Substitutions in a nanobody against a Pcc1-like subunit

The target is the Pcc1-like subunit of the KEOPS complex from Methanosarcinaceae. The site of interest combines the strand at the start of its chain with the face of a nearby helix.

Target sequence: MKLSAEFTFETETAEKIYQAVLPELNENFSERSKIGLTLKGADRLVLTVKAEDAVSLRSALNTWFRLIQIAQEVLEVTAKA

Starting binder, a nanobody of 122 residues: EVQLVESGGGLVQPGRSLTLSCAASGFDFSKYPLGWYRQAPGKQRELVAAIGSSIRIYADSVKGRFTISRDNAKNSIYLQMNSLRPEDTALYYCALDRRGSIYSPREEDIYWGQGTQVTVSS

The two are predicted to dock like this:
């Protein structure tokens, strides 16, 4: 069963996270899922995943949640410097 | 006791819109994902959409036409159904996975509402 997921990250650093993770679209290719990353306004980053099945959906979501979390943590460290 | 009460179904023409509502009670609403499933005559029940705190999931057949939402103050979820087609005709169920999963792999883990009928016909 084909599934689509949409996850919204609301943060004041959304644009910076977007720029930090955008290159990962080329590095994290999967035949069983398609990833979209959209910046809405200054404060919303929307991750979309279209997957062939529930297993592929979970795998793609876990990967991209981690990438976004890492970018956010890096930005917090550099902002304090 | 968990209760899920669906409403908003009806008979509509192709291309029209409906909004389904599900009023929930008997659990901590804001902590659980909820979803809409549907069952057409002679078919198995299938996931239509599910919503958590920051995530929404849609079956590919309804993406772009249906929107799931929730209102924690009203303990309710909604399904906005636009551009309805005859193949959307089904009994629509509000659902809660007892384990808190946004996409439940087992129907026996799901609390079901009574369902609301949506019929799309010329």
């Amino acid at each position: 069963m084909k599934l689509s997921a949409e996850f919204t990250f609301e943060t004041e650093t959304a644009e910076k996270i977007y720029q930090a993770v955008l290159p990962e679209l080329n590095e994290n290719f999967s035949e069983r899922s398609k990833i979209g990353l959209t910046l809405k306004g200054a404060d919303r980053l929307v991750l979309t995943v279209k997957a062939e099945d529930a297993v592929s959906l979970r795998s793609a979501l876990n990967t991209w949640f981690r990438l976004i979390q890492i970018a956010q943590e890096v930005l917090e460290v550099t902002a304090k410097a | 006791e968990v209760q899920l009460v669906e409403s908003g179904g009806g008979l509509v023409q192709p291309g029209r819109s409906l909004t389904l509502s599900c009023a929930a009670s008997g659990f901590d609403f804001s902590k659980y994902p909820l979803g809409w499933y549907r069952q057409a005559p002679g078919k198995q029940r299938e996931l239509v959409a599910a919503i958590g705190s920051s995530i929404r999931i849609y079956a590919d057949s309804v993406k772009g036409r249906f929107t799931i939402s929730r209102d924690n103050a009203k303990n309710s979820i909604y399904l906005q159904m636009n551009s309805l087609r005859p193949e959307d005709t089904a009994l629509y169920y509000c659902a809660l996975d007892r384990r808190g999963s946004i996409y439940s792999p087992r129907e026996e883990d799901i609390y079901w509402g009574q369902g609301t009928q949506v019929t799309v016909s010329s």

Numbering runs sequentially along each chain and follows no antibody scheme. All structures and binding outcomes here are computed predictions, and none comes from an experiment.

The target strand runs from L3 to T8, and the helix presents A54, L57, R58 and L61. The binder lays CDR2 alongside the strand, while CDR3 reaches the helix. Each variant is made from, and compared with, the parent sequence, meaning the best design so far.

Problem. Weaker or stronger: the binder with I55S?

Solution. Weaker, by prediction. Binder I55 rests against target F7 and L61, whereas the serine variant has no reliably modelled position on the target. A small polar side chain probably cannot cover these hydrophobic residues.

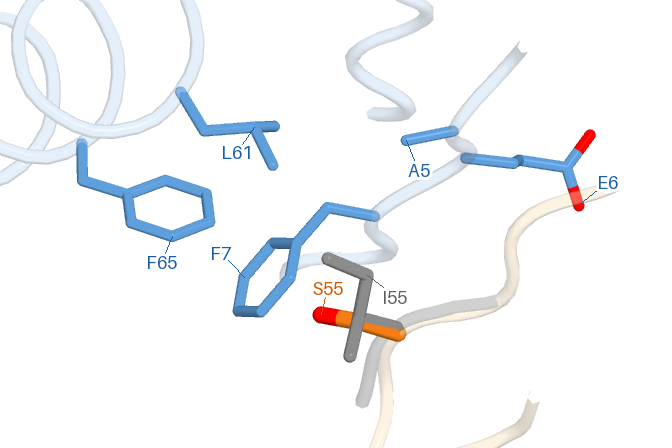
I55S overlaid on the parent pose, with the old side chain gray, the new one orange and target A5, E6, F7, L61 and F65 blue. The close-ups each come from a single predicted structure, whose polar contacts are dashed; the text follows the consensus of the predictions, so the two can differ.

Problem. How would S101D change the binder's engagement with the target?

Solution. It strengthens predicted engagement, and S101D enters the parent sequence. Neither serine nor aspartate holds a steady target contact at this CDR3 position, but the backbone of binder Y103 gains a hydrogen bond to target R58. A negative charge may help settle the loop near that arginine.

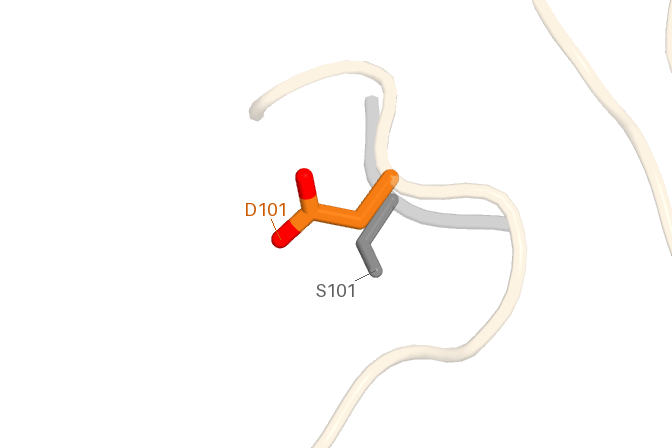
S101D, with no target residue near enough to draw.

Problem. True or false: R56Y+I57Y strengthens binding to the target.

Solution. False; predicted binding gets far weaker. In the parent sequence, binder R56 makes a backbone hydrogen bond with target E6, and binder I57 sits against target A5 and L57. The variant cannot be placed with confidence. The rings may crowd the paired strands, but their separate effects are unknown.

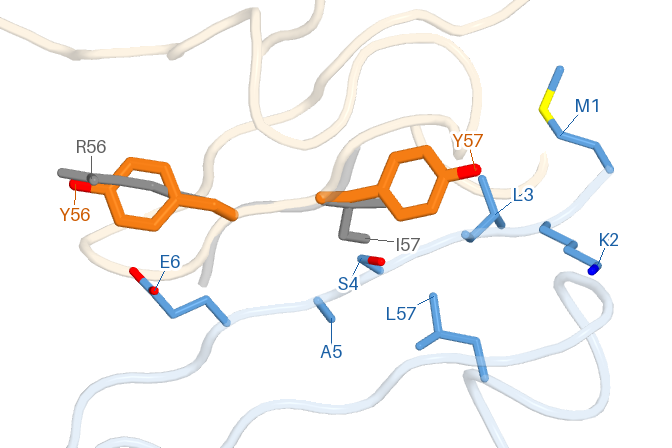
R56Y+I57Y overlaid on the parent pose, with target M1 through E6 and L57.

Problem. True or false: S54T would boost the binder's affinity for the target.

Solution. False; predicted affinity goes down. Threonine keeps the serine's contact with target F7 but loses its backbone hydrogen bond with target T8, perhaps because branching next to the backbone disturbs the pairing. Binder Y103 also trades its hydrogen bond to target R58 for packing against R58 and L61. A new salt bridge from binder D101 to target R58 does not make up the difference.

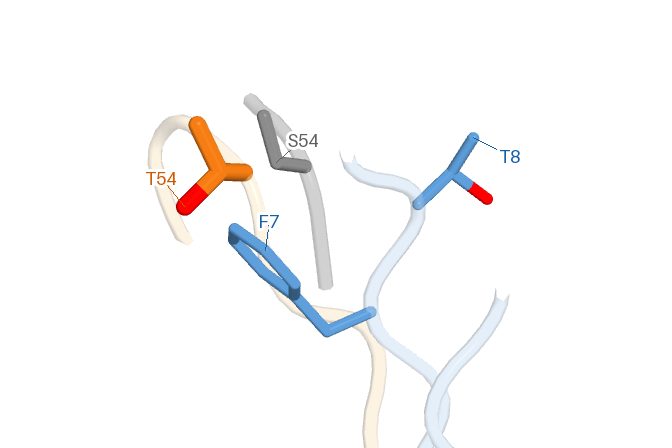
S54T beside target F7 and T8.

Problem. Would the G52L variant bind the target better or worse than the parent sequence?

Solution. Far worse, as computed. Binder G52 has no consistent contact with the target, and the variant yields no dependable complex, so contacts do not explain the result. CDR2 may need glycine's small size or backbone freedom to take its shape.

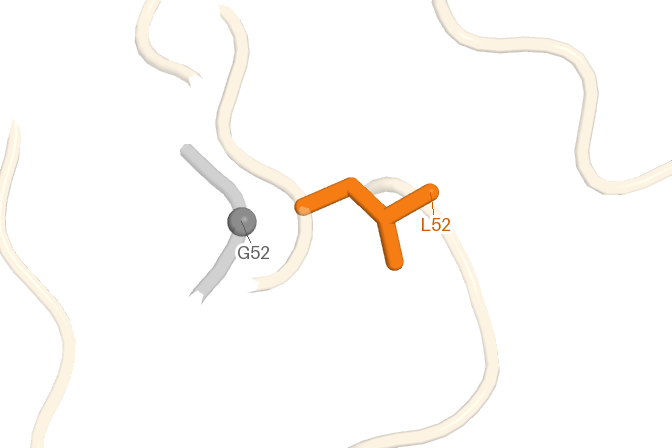
G52L, with no target residue within drawing range.

Problem. Does I57E make this nanobody a better binder?

Solution. No, it is predicted to be a far worse one. Isoleucine lies against target A5 and L57, while glutamate leaves the binder's placement uncertain. Burying a charge between nonpolar side chains is a likely cost.

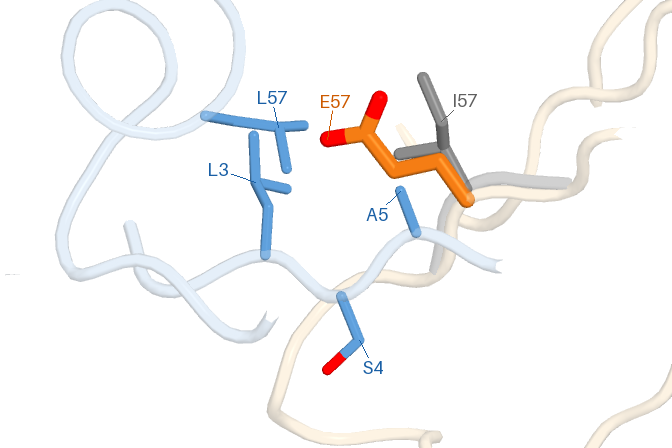
I57E overlaid on the parent pose, with target L3, S4, A5 and L57.

Problem. Weaker or stronger: the binder with S54V+I57F?

Solution. Much weaker in the prediction. Binder S54 normally meets target F7 and T8, and binder I57 meets target A5 and L57, but no trustworthy arrangement emerges for the variant. Valine branches as threonine does, and phenylalanine adds a rigid ring, so either could be responsible.

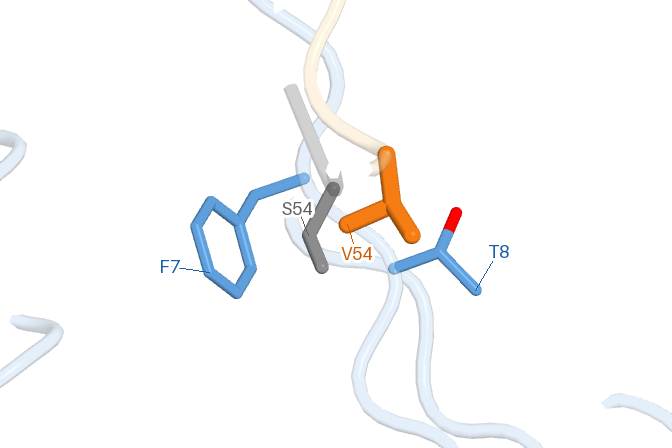
S54V overlaid on the parent pose, with target F7 and T8.

Problem. How would S54W change the binder's engagement with the target?

Solution. It weakens modelled engagement. Serine fits against target F7 while pairing its backbone with T8, and with tryptophan the docking becomes unclear. The large indole ring may be too much for this end of the strand.

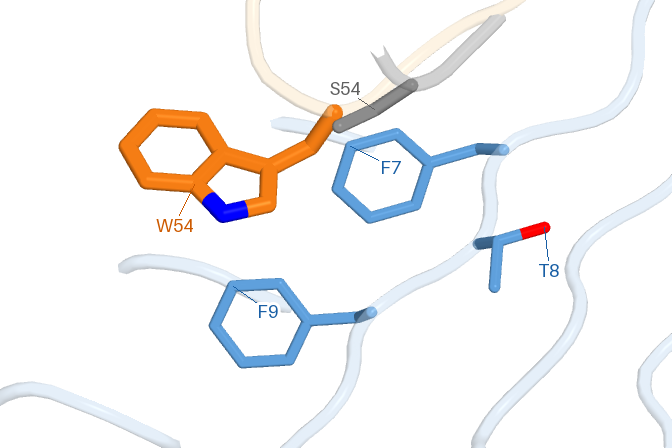
S54W beside target F7, T8 and F9.

Problem. True or false: S54N+Y58T strengthens binding to the target.

Solution. True, predicted binding improves, and both substitutions are carried forward. Binder N54 keeps the contacts with target F7 and T8, and binder T58 keeps the backbone hydrogen bond with target S4. The gains lie nearby: binder I57 reaches target L3, and binder D60 hydrogen bonds to both the backbone and side chain of target S4. The strands seem to fit more closely, though neither substitution can take the credit alone.

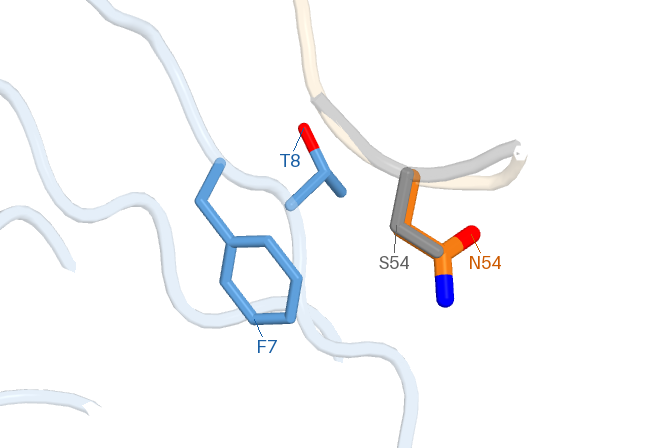
S54N beside target F7 and T8.

Problem. True or false: I55L would boost the binder's affinity for the target.

Solution. False; computed affinity stays about level, and the parent sequence keeps I55. Leucine still touches target F7 but no longer L61. Binder I57 also loses target L3, and binder D60 its bond to the backbone of target S4. Set beside the serine result, this suggests that hydrophobic character matters more here than exact shape.

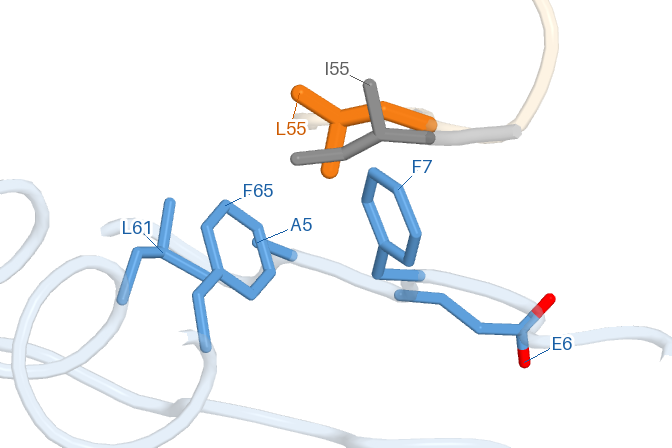
I55L with target A5, E6, F7, L61 and F65.

Problem. Would the I57L variant bind the target better or worse than the parent sequence?

Solution. Neither; the prediction is about the same, and I57 stays. The binder does dock differently, however: isoleucine contacts target L3, A5 and L57, whereas leucine contacts target F7 and F9. A similar outcome need not mean a similar interface.

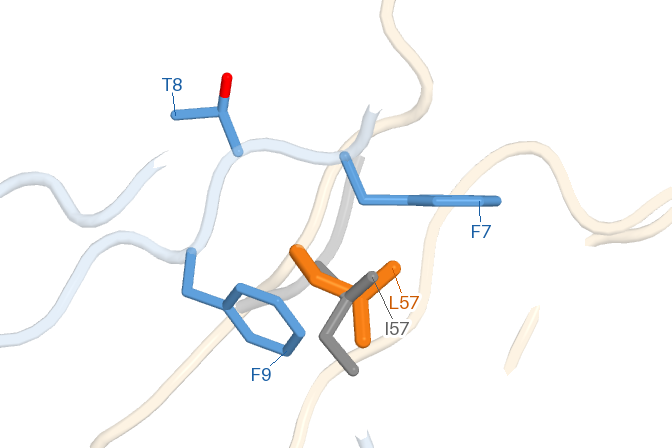
I57L with target F7, T8 and F9, the parent binder overlaid on the variant's pose.

Problem. Does I57W make this nanobody a better binder?

Solution. No, a far worse one, by prediction. The binder shifts, and tryptophan lies against target I70 instead of L3, A5 and L57. The patch that holds isoleucine probably has no room for so large a ring.

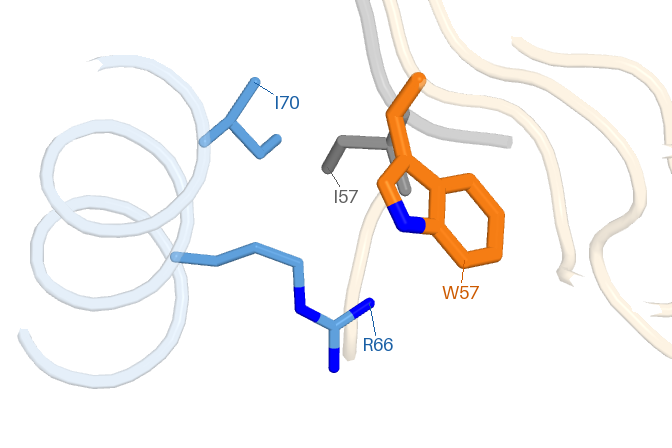
I57W with target R66 and I70, the parent binder overlaid on the variant's pose.

Problem. Weaker or stronger: the binder with R56V+I57T?

Solution. Far weaker, as modelled. Binder R56 pairs with target E6 and binder I57 covers target L3, A5 and L57, but the variant finds no convincing placement. Threonine brings a hydroxyl to a nonpolar patch, a plausible cause, although the valine may contribute too.

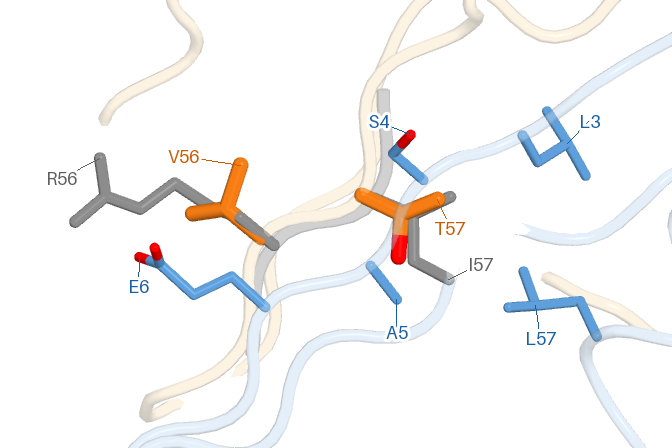
R56V+I57T overlaid on the parent pose, with target L3 through E6 and L57.

Problem. How would N54L+Y103P change the binder's engagement with the target?

Solution. It leaves predicted engagement essentially unchanged, and neither substitution is kept. Leucine preserves the asparagine's contacts with target F7 and T8. Where tyrosine touches target A54, proline touches A54, L57 and R58, and binder L47 also gains target L3. Added contacts need not bring improvement, and the two substitutions might offset each other.

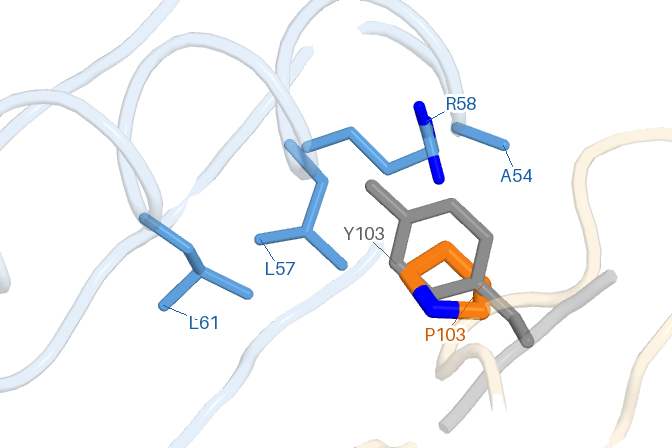
Y103P with target A54, L57, R58 and L61.

Problem. True or false: A59Y strengthens binding to the target.

Solution. False; computed binding gets weaker. Alanine only grazes target M1, K2 and L3, while tyrosine presses on L3. Binder Y103 gains target L61, but binder I55 moves from target L61 to A5, binder I57 loses target L3, and binder D60 loses its bond to the backbone of target S4. The ring seems to make its contact at its neighbors' expense.

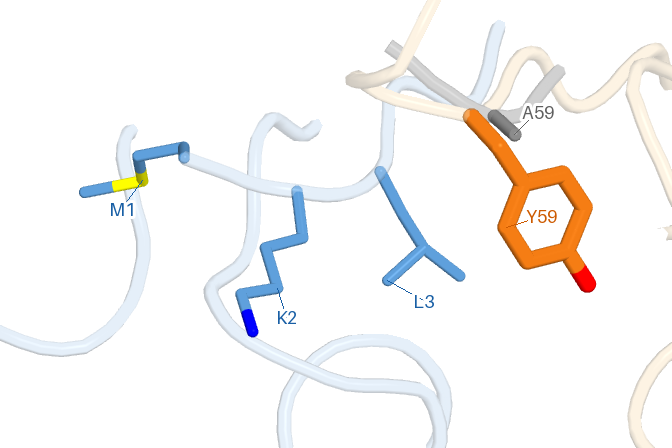
A59Y beside target M1, K2 and L3.

Problem. True or false: Y103L would boost the binder's affinity for the target.

Solution. True, predicted affinity goes up, and Y103L joins the parent sequence. Tyrosine contacts target A54, whereas leucine leans on target R58, plausibly along the nonpolar stem of the arginine. The charges also sit more favorably: binder D60 gains a salt bridge with target K50, and binder K63 is no longer close to that same positive lysine.

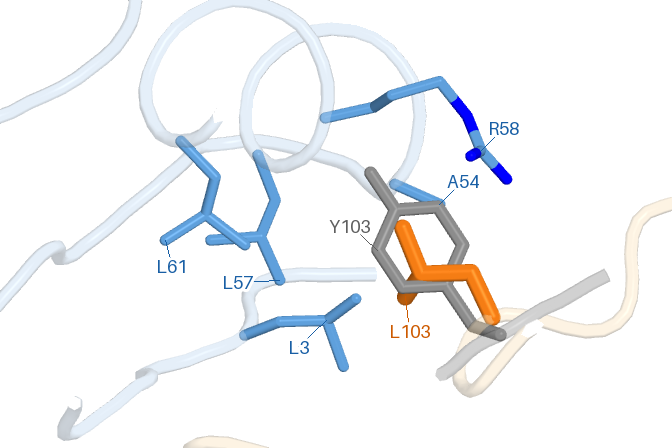
Y103L with target L3, A54, L57, R58 and L61.

Problem. Would the A59W variant bind the target better or worse than the parent sequence?

Solution. Much worse, in the prediction. Tryptophan replaces alanine's glancing contact with packing against target L3. Meanwhile binder E46 loses target M1, and binder D60 loses both target L3 and its bond to the backbone of target S4. As with tyrosine, bulk here appears to disturb the surrounding interface.

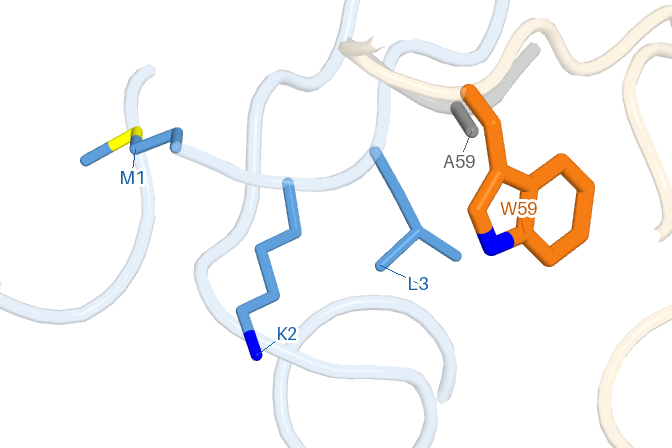
A59W beside target M1, K2 and L3.

Problem. Does L103G make this nanobody a better binder?

Solution. No, it is expected to be a far worse one. Leucine's packing against target R58 gives way to a faint brush with target A54. Binder D60 loses its salt bridge with target K50, and binder K63 again approaches that like charge. Glycine probably removes support against the helix and may also loosen CDR3.

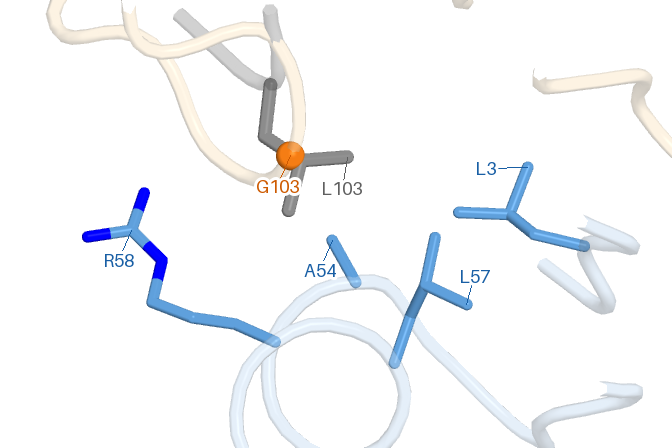
L103G with target L3, A54, L57 and R58.

The best design of the series carries S54N+Y58T+S101D+Y103L. It is predicted to bind far better than the starting nanobody, and its interface is modelled with confidence.

Final sequence: EVQLVESGGGLVQPGRSLTLSCAASGFDFSKYPLGWYRQAPGKQRELVAAIGSNIRITADSVKGRFTISRDNAKNSIYLQMNSLRPEDTALYYCALDRRGDILSPREEDIYWGQGTQVTVSS

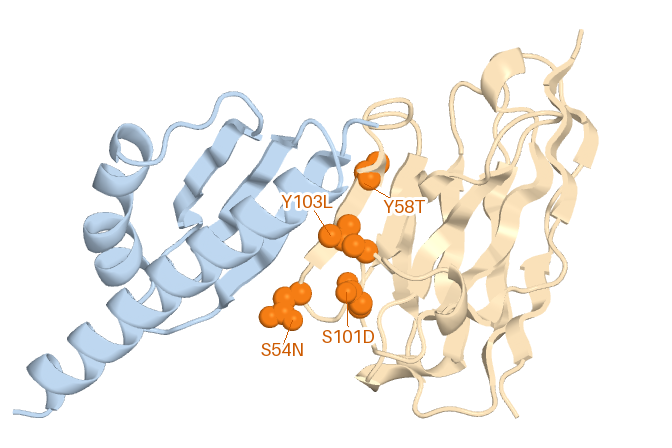
The whole final complex, with the target pale blue, the binder pale orange and the side chains that differ from the start as orange spheres.

What, then, does this target want from a binder? The predictions favor a strand that pairs with its own, through backbone hydrogen bonds from binder positions 54, 56, 58 and 60 to target T8, E6, S4 and K2, respectively. They also favor medium aliphatic side chains at binder 55 and 57, with I55 against target L61 and I57 against target L3, A5 and L57. Leucine fares about as well at either position, though at 57 it changes the pose. Binder N54 and T58 are favored as a pair, and binder R56 is never varied alone, so its side chain requirement remains open.

Around this core, the predictions favor acidic residues facing the target's positive charges: in the final design, binder D60 forms a salt bridge with target K50, and binder D101 with target R58. Leucine at binder 103 supplies packing against the same arginine.

They disfavor serine at binder 55, glutamate or a large ring at 57, threonine or tryptophan at 54, and glycine at 103. Binder G52 and A59 are best left small, since a position that hardly contacts the target may still have no room to spare.